Interviewer: What makes this site awkward is its mixture: greasy and aromatic side chains sit among acids and bases, so a binder must bury oily surface without stranding a charge. The target is N-(5'-phosphoribosyl)anthranilate isomerase from Sulfolobaceae, an enzyme of tryptophan synthesis. Everything said here about structure or binding is inferred by computation, not observed in an experiment. Here are the two starting chains.
Target sequence: MVKVKFCGIASLEDAILAEKLGADFIGFVTDTASPRFVKKDFIGFVRRYVEIPTVEVIVKGNVSESIDKTKADLIQIHRVLTRRELDEIHMYRKKVILYVPSSDMYQEYFRSVISMGFNVLVDSEIKGSKVNLDLARGWAKEYEIGIGGGISPDNLHDFLSINPKWIDVSSGIEKYKGKKDPSKMLKIIEGVRKWKYTQ
Starting binder: MDDDFEKYARESLVRLARDYGKILKEFGNERLLRSLREFIKERAKAEDLVDENGRKLTPEEKDELAREVDEELDRQ

Modelled complex:
Amino acid sequence: MVKVKFCGIASLEDAILAEKLGADFIGFVTDTASPRFVKKDFIGFVRRYVEIPTVEVIVKGNVSESIDKTKADLIQIHRVLTRRELDEIHMYRKKVILYVPSSDMYQEYFRSVISMGFNVLVDSEIKGSKVNLDLARGWAKEYEIGIGGGISPDNLHDFLSINPKWIDVSSGIEKYKGKKDPSKMLKIIEGVRKWKYTQ
Amino acid sequence: MDDDFEKYARESLVRLARDYGKILKEFGNERLLRSLREFIKERAKAEDLVDENGRKLTPEEKDELAREVDEELDRQ
């Protein structure tokens, strides 16, 4: 059954609403360059109010240090890692989500991180662009992956048709950067439930 | 955690009731709206909430916050 992750949560009320609407995971971006930036301590604070798993999303920084310091249940590393970095964090693979760009150039990287046992999120190669759905569909036939990159209520069905392990939705459910739109969040949850019911 | 988070939590609970209760009621999900109401009221009684000056809310002030939440949700 496809699970739902709402990412880029930047307020307590959006985190609580995500849980009450039925999201399976919520993500918090701790990269200071993000318009959705929150401090790591904010994640610890939010966990006092929600019980669903939390994911800290980083882009830059030392991967081992970030894993050690995270206040979240899981950590998502939203950049391509070197072999040295992958080996360094392999023991934590079950709590790590690795971003893989949806591009043919990354097929060997994808196979490597999947074979190492990491959780994999396939997402757009260029910030703001759509994910390569045909490529992601091919990978999803053989492996359990998450998929993100431009998901919204208007295109949800295209992503669900890939049969991913989870969908990762961020900007497509926002009223403005850093603030979620409850109506769009509900449309995603209801759309996933309707899809599950008809399968 | 400093008092800023506790002050922020109080404001967030009121915003949740005011801004999102209307949308949830509009979609006709009475179970979700009831669940949201119960959650906000329980958290409004949390010992960690503070006012704008960083002072912990009294039991009477927590009850007032819970009533404010009910009023916002009923108004929607």
């Amino acid at each position: 059954m496809v699970k739902v992750k709402f990412c880029g949560i930047a307020s307590l009320e959006d985190a609580i609403l995500a849980e009450k609407l039925g999201a399976d995971f919520i993500g918090f971006v701790t990269d200071t360059a993000s318009p959705r930036f929150v401090k790591k301590d904010f994640i610890g604070f939010v966990r006092r109010y929600v019980e669903i798993p939390t994911v800290e999303v980083i882009v830059k920084g030392n991967v081992s240090e970030s894993i050690d310091k995270t206040k979240a249940d899981l950590i998502q590393i939203h950049r391509v890692l070197t072999r040295r970095e992958l080996d360094e964090i392999h023991m934590y693979r079950k709590k790590v989500i690795l971003y893989v760009p949806s591009s043919d150039m990354y097929q060997e990287y994808f196979r490597s991180v999947i074979s190492m046992g990491f959780n994999v999120l396939v997402d757009s190669e260029i910030k703001g662009s759509k994910v390569n759905l045909d490529l992601a569909r091919g990978w999803a036939k053989e492996y359990e992956i998450g998929i993100g990159g431009g998901i919204s209520p208007d295109n949800l069905h295209d992503f669900l048709s890939i049969n991913p392990k989870w969908i990762d939705v961020s900007s497509g459910i926002e009223k403005y950067k850093g603030k979620k739109d409850p109506s769009k969040m509900l449309k995603i949850i209801e759309g996933v439930r309707k899809w599950k019911y008809t399968q | 955690m400093d008092d800023d988070f506790e002050k922020y939590a109080r404001e967030s609970l009121v915003r949740l009731a005011r801004d999102y209760g209307k949308i949830l009621k509009e979609f006709g999900n009475e179970r979700l709206l009831r669940s949201l109401r119960e959650f906000i009221k329980e958290r409004a009684k949390a010992e960690d909430l503070v006012d704008e000056n960083g002072r912990k809310l009294t039991p009477e002030e927590k009850d007032e916050l819970a009533r404010e939440v009910d009023e916002e949700l009923d108004r929607q």

Interviewer: How does the binder meet that mixture?

Designer: With two helices. In the model, helix 1 starts near the target's Phe42, Phe45 and Arg48, runs past Glu13 and Leu17, and ends near Leu186 and Glu190. Helix 2 lies by the target's Ile16, Lys20 and Tyr49. This starting design is the first parent.

Interviewer: Take F27R, near the end of helix 1.

Designer: The binder's Phe27 rests against the target's Ser183 and Leu186. The change is predicted to stabilize the complex, so the variant becomes the parent. Arg27 keeps Leu186, gives up Ser183 and forms a salt bridge with the target's Glu190. That pairing of opposite charges is the likely gain.

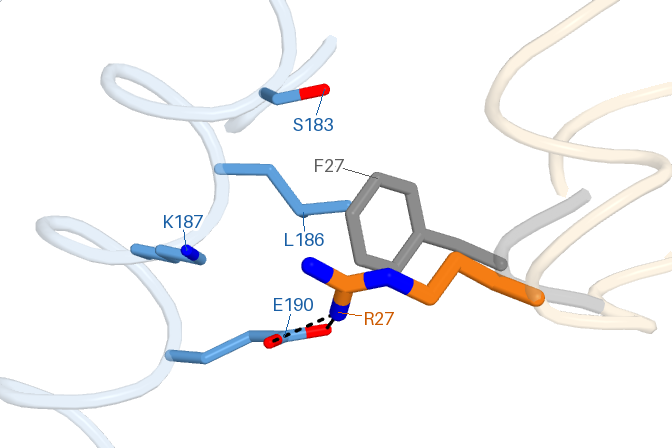
F27R in close-up, with the old side chain gray, the new one orange, and the target's Ser183, Leu186, Lys187 and Glu190 blue. These views use one predicted model apiece and draw its polar contacts as dashes; the discussion ignores those that don't recur across predictions.

Interviewer: And R43F, on helix 2?

Designer: Arg43 lies against the target's Tyr49. The variant underperforms in silico by a wide margin, and the parent stays. Phe43 still rests on Tyr49, so the contacts don't explain the size of the drop.

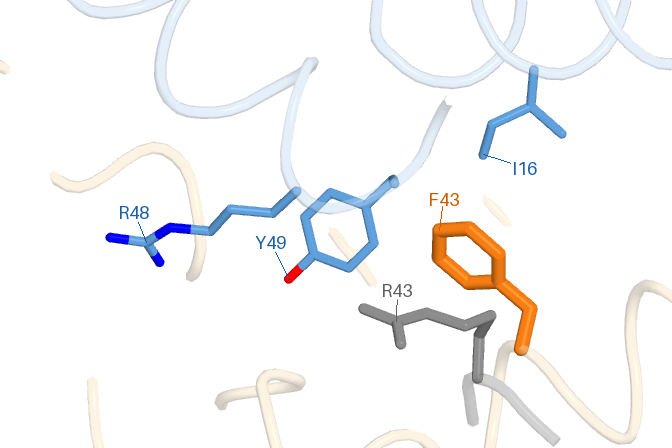
R43F beside the target's Ile16, Arg48 and Tyr49.

Interviewer: Next is E6W, early in helix 1.

Designer: Glu6 holds a salt bridge with the target's Arg48. The change is predicted to be strongly deleterious, and the parent is kept. The model can't place the variant reliably, so there are no new contacts to read. Trp carries no charge, so it can't replace the salt bridge, which probably matters here.

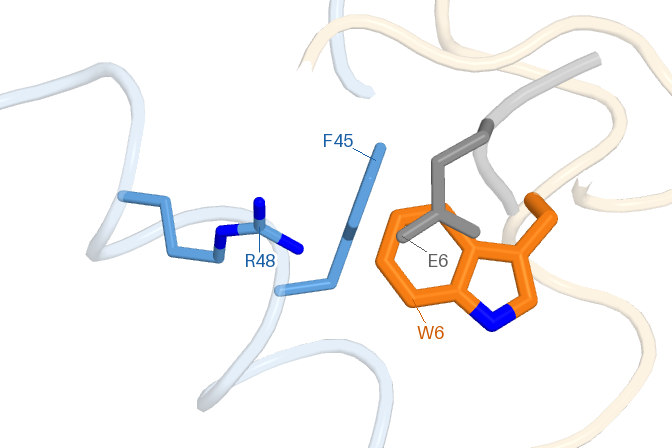
E6W near the target's Phe45 and Arg48.

Interviewer: Now three changes together: D19S, I23A and E47N.

Designer: On helix 1, Asp19 forms a salt bridge with the target's Lys179, and Ile23 rests on Pro182. Glu47, in the loop after helix 2, has no lasting contact. Together the changes are predicted to destabilize the complex severely, so the parent stands. No trustworthy placement comes out. Ser19 can't pair with the lysine's charge, which may contribute, but the three effects can't be separated.

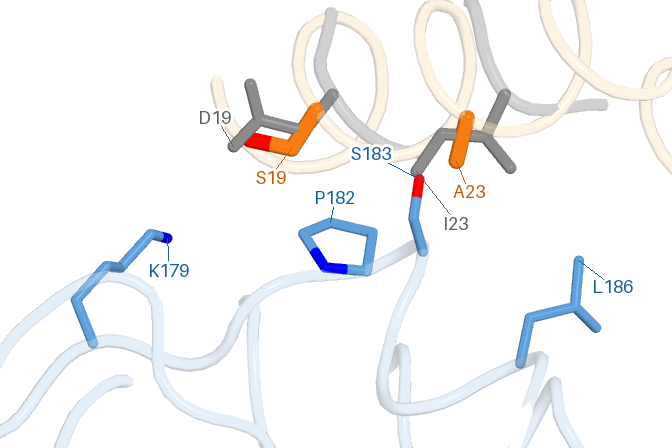
I23A and D19S, with the target's Lys179, Pro182, Ser183 and Leu186.

Interviewer: What about F5Y, Y8Q and R27L as a set?

Designer: Phe5 sits among the target's Asp41, Phe42 and Phe45. Tyr8 touches Ser11, Leu12 and Phe42, and its side chain hydrogen-bonds to the backbone of Leu12. Arg27 has its Leu186 contact and its salt bridge with Glu190. The set is a better predicted binder and becomes the parent. Tyr5 keeps all three neighbours, Gln8 holds nothing steadily, and Leu27 touches only Ser183. Elsewhere, the binder's Tyr20 gains contact with the target's Asp14 and Lys179, plus a hydrogen bond to that lysine. Those gains may offset the losses, though no single change earns the credit.

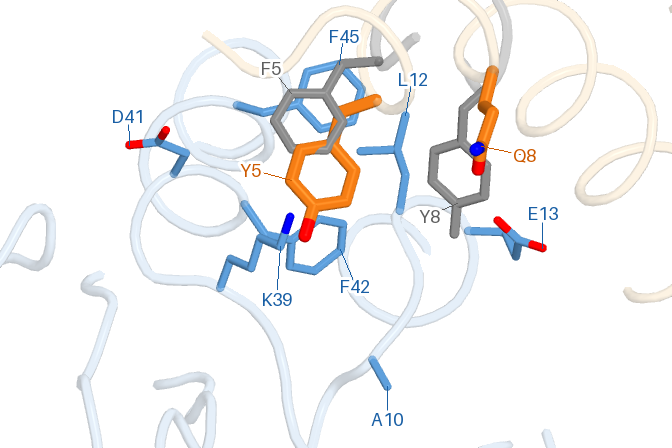
F5Y and Y8Q, with the target's Leu12, Asp41, Phe42 and Phe45 among the residues drawn.

Interviewer: Then Y5Q, R15K and L16F, all on helix 1.

Designer: Tyr5 lies against the target's Asp41, Phe42 and Phe45. Arg15 pairs with Glu13, and Leu16 covers Glu13 and Ile16. The variant is a much poorer predicted binder, and the parent remains. Its pose is too uncertain to interpret. Gln5 has no ring to set against the two phenylalanines, one plausible cause among three changes.

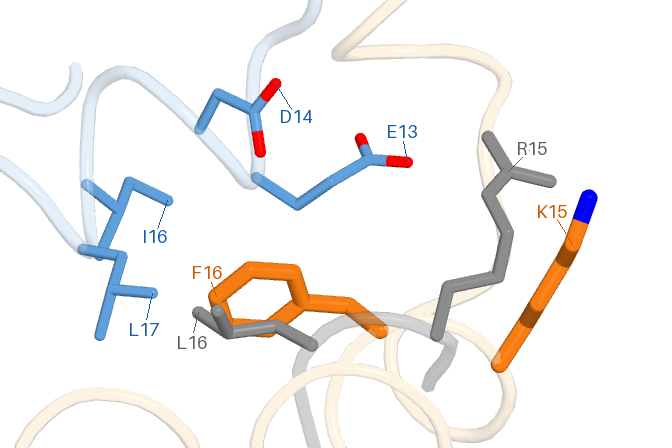
L16F and R15K laid onto the earlier design's pose, near the target's Glu13, Asp14, Ile16 and Leu17.

Interviewer: Consider Y5F, V14K and R43F.

Designer: Tyr5 has the same three neighbours, Val14 touches nothing steadily, and Arg43 rests on the target's Tyr49. This variant underperforms in silico, and the parent holds. Phe5 matches Tyr5's contacts, Lys14 finds none, and Phe43 reaches Leu12, Ile16 and Tyr49. Meanwhile the binder's Ala9 loses the target's Phe45, and Tyr20 loses its packing against Asp14. Those losses may outweigh what Phe43 gains, but the changes aren't isolated.

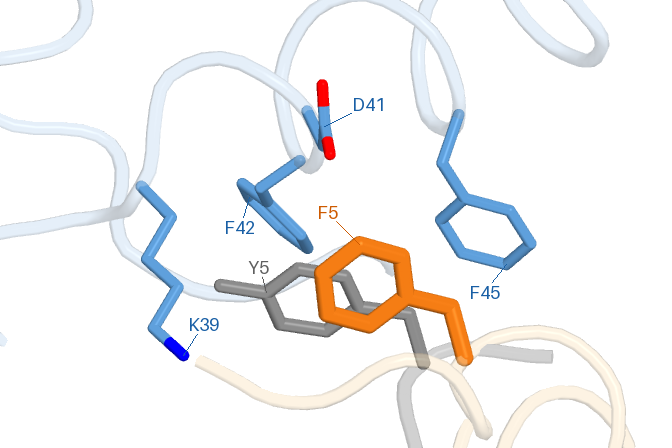
Y5F among the target's Lys39, Asp41, Phe42 and Phe45.

Interviewer: Y5W, Y20F and F39V come next.

Designer: Tyr5 is placed as before. Tyr20, midway along helix 1, spans the target's Glu13, Asp14, Leu17, Lys179 and Pro182, with hydrogen bonds to Asp14 and Lys179. Phe39, on helix 2, covers Ile16 and Lys20. The combination is predicted to be highly deleterious, so the parent is unchanged. Trp5 keeps its neighbours. Phe20 touches Leu17, Leu21 and Pro182 but has no hydroxyl for hydrogen bonds. Val39 keeps only Lys20; being smaller than Phe, it probably covers less of the greasy surface. New polar contacts from the binder's Ser35 to Lys20, and from Arg43 to Glu19 and the backbone of Tyr49, don't rescue the prediction.

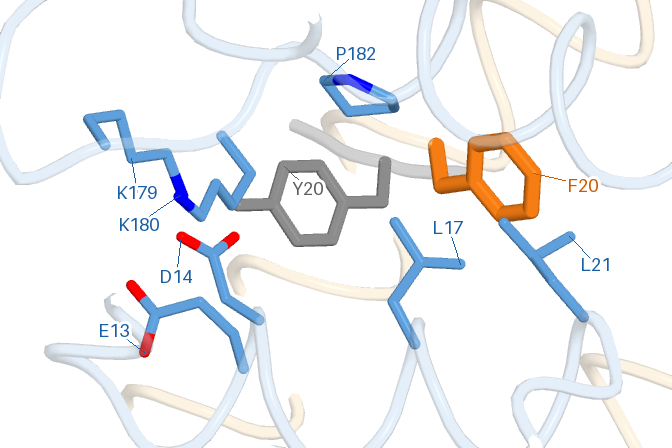
Y20F with the target's Asp14, Leu17, Leu21, Lys179 and Pro182 among the residues drawn.

Interviewer: How about S12F, Y20N and L27Y?

Designer: Ser12 touches the target's Leu12 and hydrogen-bonds to Glu13. Tyr20 has the broad contacts just described, and Leu27 rests on Ser183. The set is predicted to destabilize the complex strongly, leaving the parent in place. The model gives no dependable arrangement. Asn20 lacks an aromatic face for Leu17 and Pro182, which may hurt, but the other two changes could matter as much.

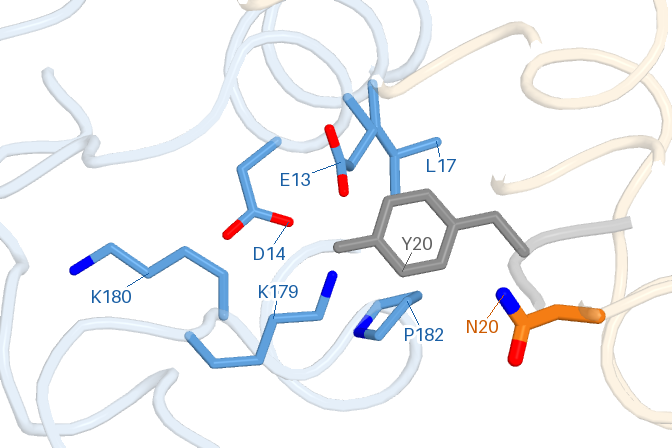
Y20N laid onto the earlier design's pose, with the target's Glu13, Asp14, Leu17, Lys179 and Pro182 among those drawn.

Interviewer: R43F again, alone, but on the current parent?

Designer: Arg43 still lies against the target's Tyr49. The variant is a far poorer predicted binder, and the parent stays. Phe43 touches Leu12 as well as Tyr49, and the binder's Ser12 and Arg15 settle against Glu13. Only Leu27's contact with Ser183 disappears. That tally doesn't account for so large a drop.

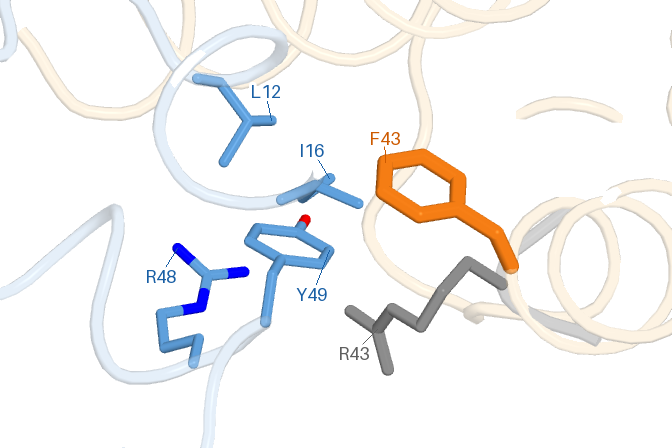
R43F near the target's Leu12, Ile16, Arg48 and Tyr49.

Interviewer: And L16A, L24F and N29D?

Designer: Leu16 covers the target's Glu13 and Ile16. Leu24 only grazes Leu17 and Leu21, and Asn29, in the loop between the helices, skims Leu186 and Glu190. In silico the trio underperforms badly, so the parent is retained. Ala16 keeps Glu13 but loses Ile16, Phe24 settles on Leu21, and Asp29 touches nothing steadily. Tyr20 also loses packing against Asp14 and Lys179. Alanine's small side chain probably leaves Ile16 less covered, though that needn't be the whole cause.

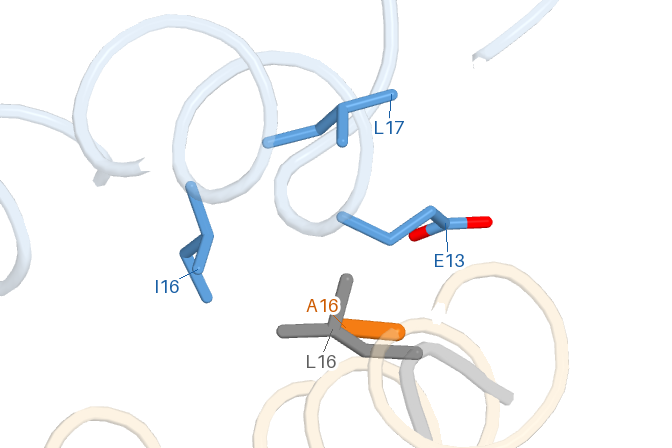
L16A beside the target's Glu13, Ile16 and Leu17.

Interviewer: What does R43L do by itself?

Designer: It replaces the arginine resting on the target's Tyr49. The change is predicted to be strongly deleterious, and the parent doesn't move. Leu43 still meets Tyr49, and the binder's Ser12 even gains contact with Glu13. Again, the contacts offer no explanation.

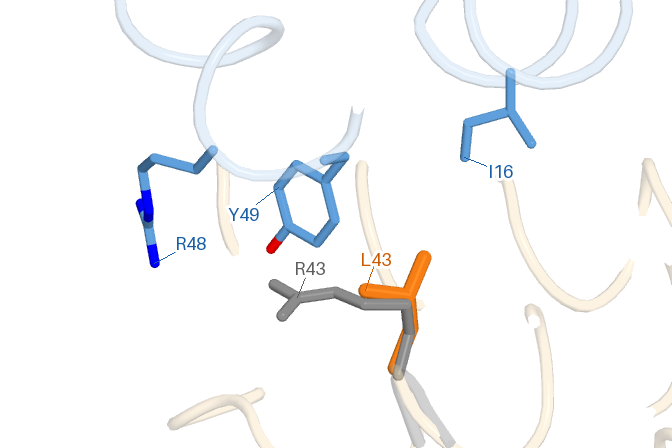
R43L with the target's Ile16, Arg48 and Tyr49.

Interviewer: Now E6H, Y20S and R43Y.

Designer: Glu6 touches the target's Phe45 and pairs with Arg48. Tyr20 has its wide set of contacts and two hydrogen bonds, and Arg43 lies on Tyr49. Together the changes make a much poorer predicted binder, and the parent survives. The predicted placement is unreliable. Ser20 is small and has no ring to cover Leu17 and Pro182, a likely but unisolated factor.

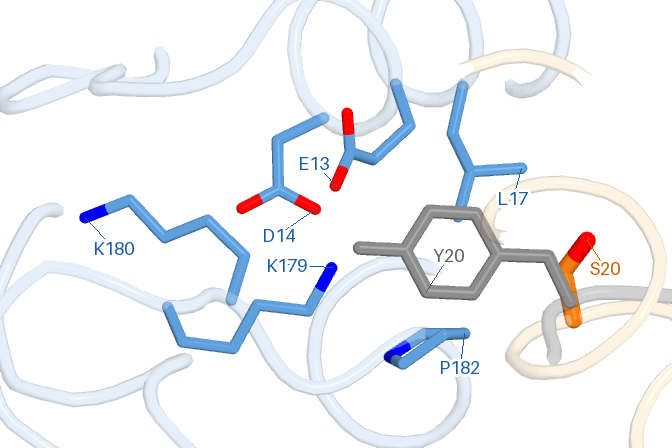
Y20S near the target's Glu13, Asp14, Leu17, Lys179 and Pro182, among others.

Interviewer: M1I, R43L and D48E?

Designer: Met1 touches the target's Gly44, Arg43 rests on Tyr49, and Asp48, in the loop after helix 2, pairs with Arg48. The variant is predicted to destabilize the complex, and the parent is kept. Ile1 loses its contact, while Leu43 and Glu48 make only glancing ones. The binder's Arg15 and Leu16 gain contacts with Glu13 and Leu17, but Tyr20 loses Glu13 and Asp14, and Asp19 comes close to the like-charged Asp14. Repulsion there may add to the loss.

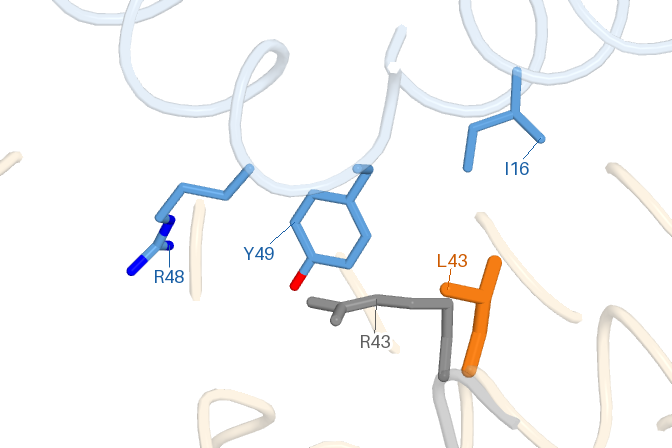
R43L, here made alongside M1I and D48E, near the target's Ile16, Arg48 and Tyr49.

Interviewer: Next, E6Q, S12E and D48E.

Designer: Glu6 and Asp48 both pair with the target's Arg48, and Ser12 touches Leu12 and hydrogen-bonds to Glu13. Predicted binding is far poorer, so the parent remains. No pose is clear enough to trust. Glu12 would put a negative charge near the target's Glu13, a plausible source of repulsion, though all three changes are in play.

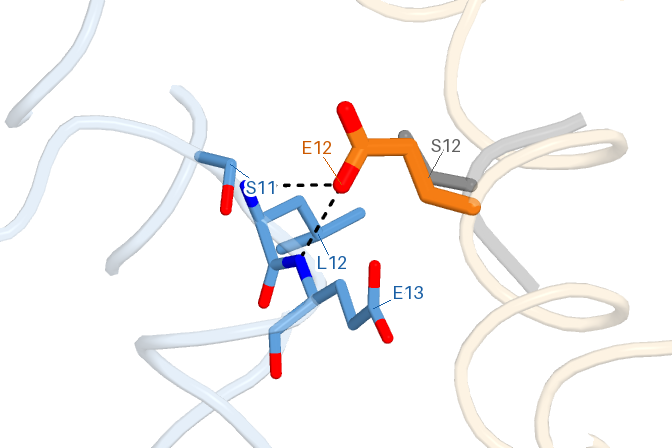
S12E beside the target's Ser11, Leu12 and Glu13.

Interviewer: And I23A, R43F and E47N together?

Designer: Ile23 rests on the target's Pro182, Arg43 on Tyr49, and Glu47 on nothing steady. This set outperforms the parent in silico and replaces it. Ala23 touches Ser183, Phe43 meets Ile16 and Tyr49, and Asn47 now reaches Tyr49. Ser12 and Arg15 gain contact with Glu13, and Leu16 shifts from Glu13 to Leu17, while Tyr20 loses Glu13 and its hydrogen bond to Asp14. Phe43 offers a nonpolar aromatic surface to Ile16 and Tyr49. Since R43F fails alone, the benefit seems to depend on the combination.

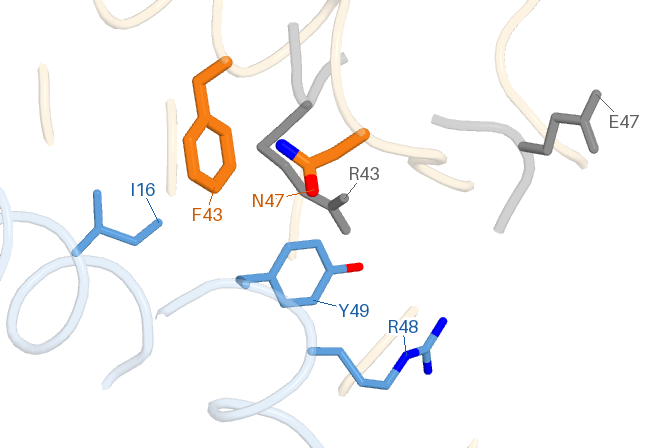
R43F and E47N around the target's Ile16, Arg48 and Tyr49.

Interviewer: What about L27R, L32E and S35N?

Designer: Leu27 only skims the target's Leu186. On helix 2, Leu32 has no steady contact and Ser35 just brushes Lys20. The trio is predicted to be beneficial and becomes the parent. Arg27 touches Leu186 and pairs with Glu190, Glu32 stays free of the target, and Asn35 hydrogen-bonds to Lys20. The binder's Leu36 also gains contact with Lys20. The restored charge pair with Glu190 probably helps, but its share isn't isolated.

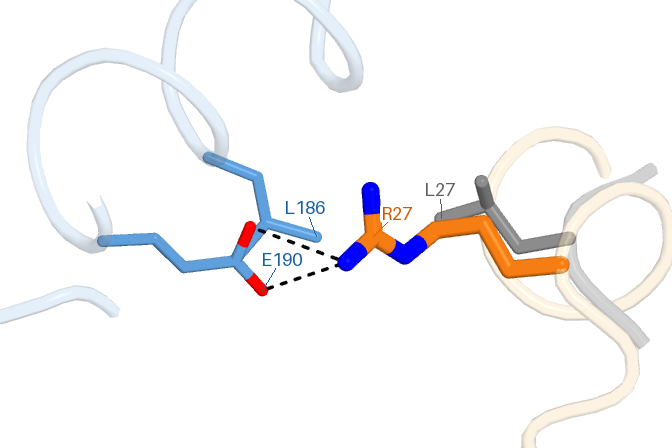
L27R facing the target's Leu186 and Glu190.

Interviewer: Then A9M, R27Y and F43I.

Designer: Ala9 touches the target's Phe45, Arg27 has Leu186 and the Glu190 salt bridge, and Phe43 lies on Ile16 and Tyr49. The changes are predicted to destabilize the complex strongly, so the parent stands. The variant has no reliable pose. Tyr27 can't supply arginine's positive charge to Glu190, a likely contributor among three.

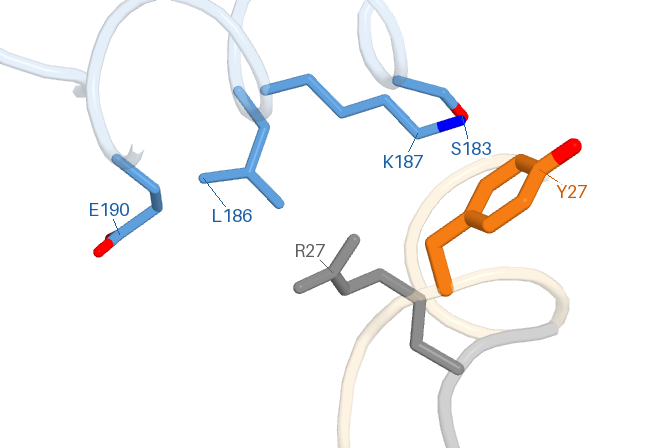
R27Y near the target's Ser183, Leu186, Lys187 and Glu190.

Interviewer: Which design finishes on top?

Designer: The one carrying L27R, L32E and S35N. It is a far better predicted binder than the starting design, and its modelled interface is confident.
Final binder: MDDDYEKQARESLVRLARDYGKALKERGNERELRNLREFIKEFAKANDLVDENGRKLTPEEKDELAREVDEELDRQ

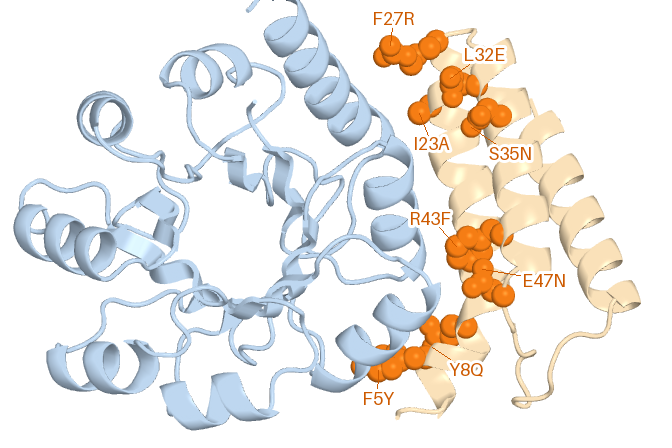
The whole final complex, with the target pale blue, the binder pale orange, and side chains that differ from the start as orange spheres.

Interviewer: So what does this target want from a binder?

Designer: The predictions favor an aromatic at binder position 5, against the target's Phe42 and Phe45. Tyr, Phe and Trp keep the same contacts there, so the choice among them is unsettled. At position 6 they favor an acid for Arg48: Trp fails alone, and His and Gln fail in company. Position 15 carries an arginine that pairs with Glu13, and position 19 an aspartate that pairs with Lys179; their replacements appear only in failing sets.

At position 27, Arg is the best-supported choice, reaching Leu186 and Glu190. It wins alone and again within a set, though one successful set does carry Leu there. Keep broad nonpolar cover at positions 16, 20 and 39, facing Ile16, Leu17, Pro182 and the length of Lys20. Smaller or more polar replacements there all sit in failing sets, but so do L16F and Y20F, so size and greasiness aren't the whole story. Small Ser12 suits the spot by Glu13; Phe and Glu there fail in company.

Position 43 needs the most care. Phe fails twice alone, yet belongs to a winning set with Ala23 and Asn47, so the predictions favor treating those three together. What they advise against is leaving the target's charged residues unpaired, placing like charges together, or trusting a change merely because it adds contacts.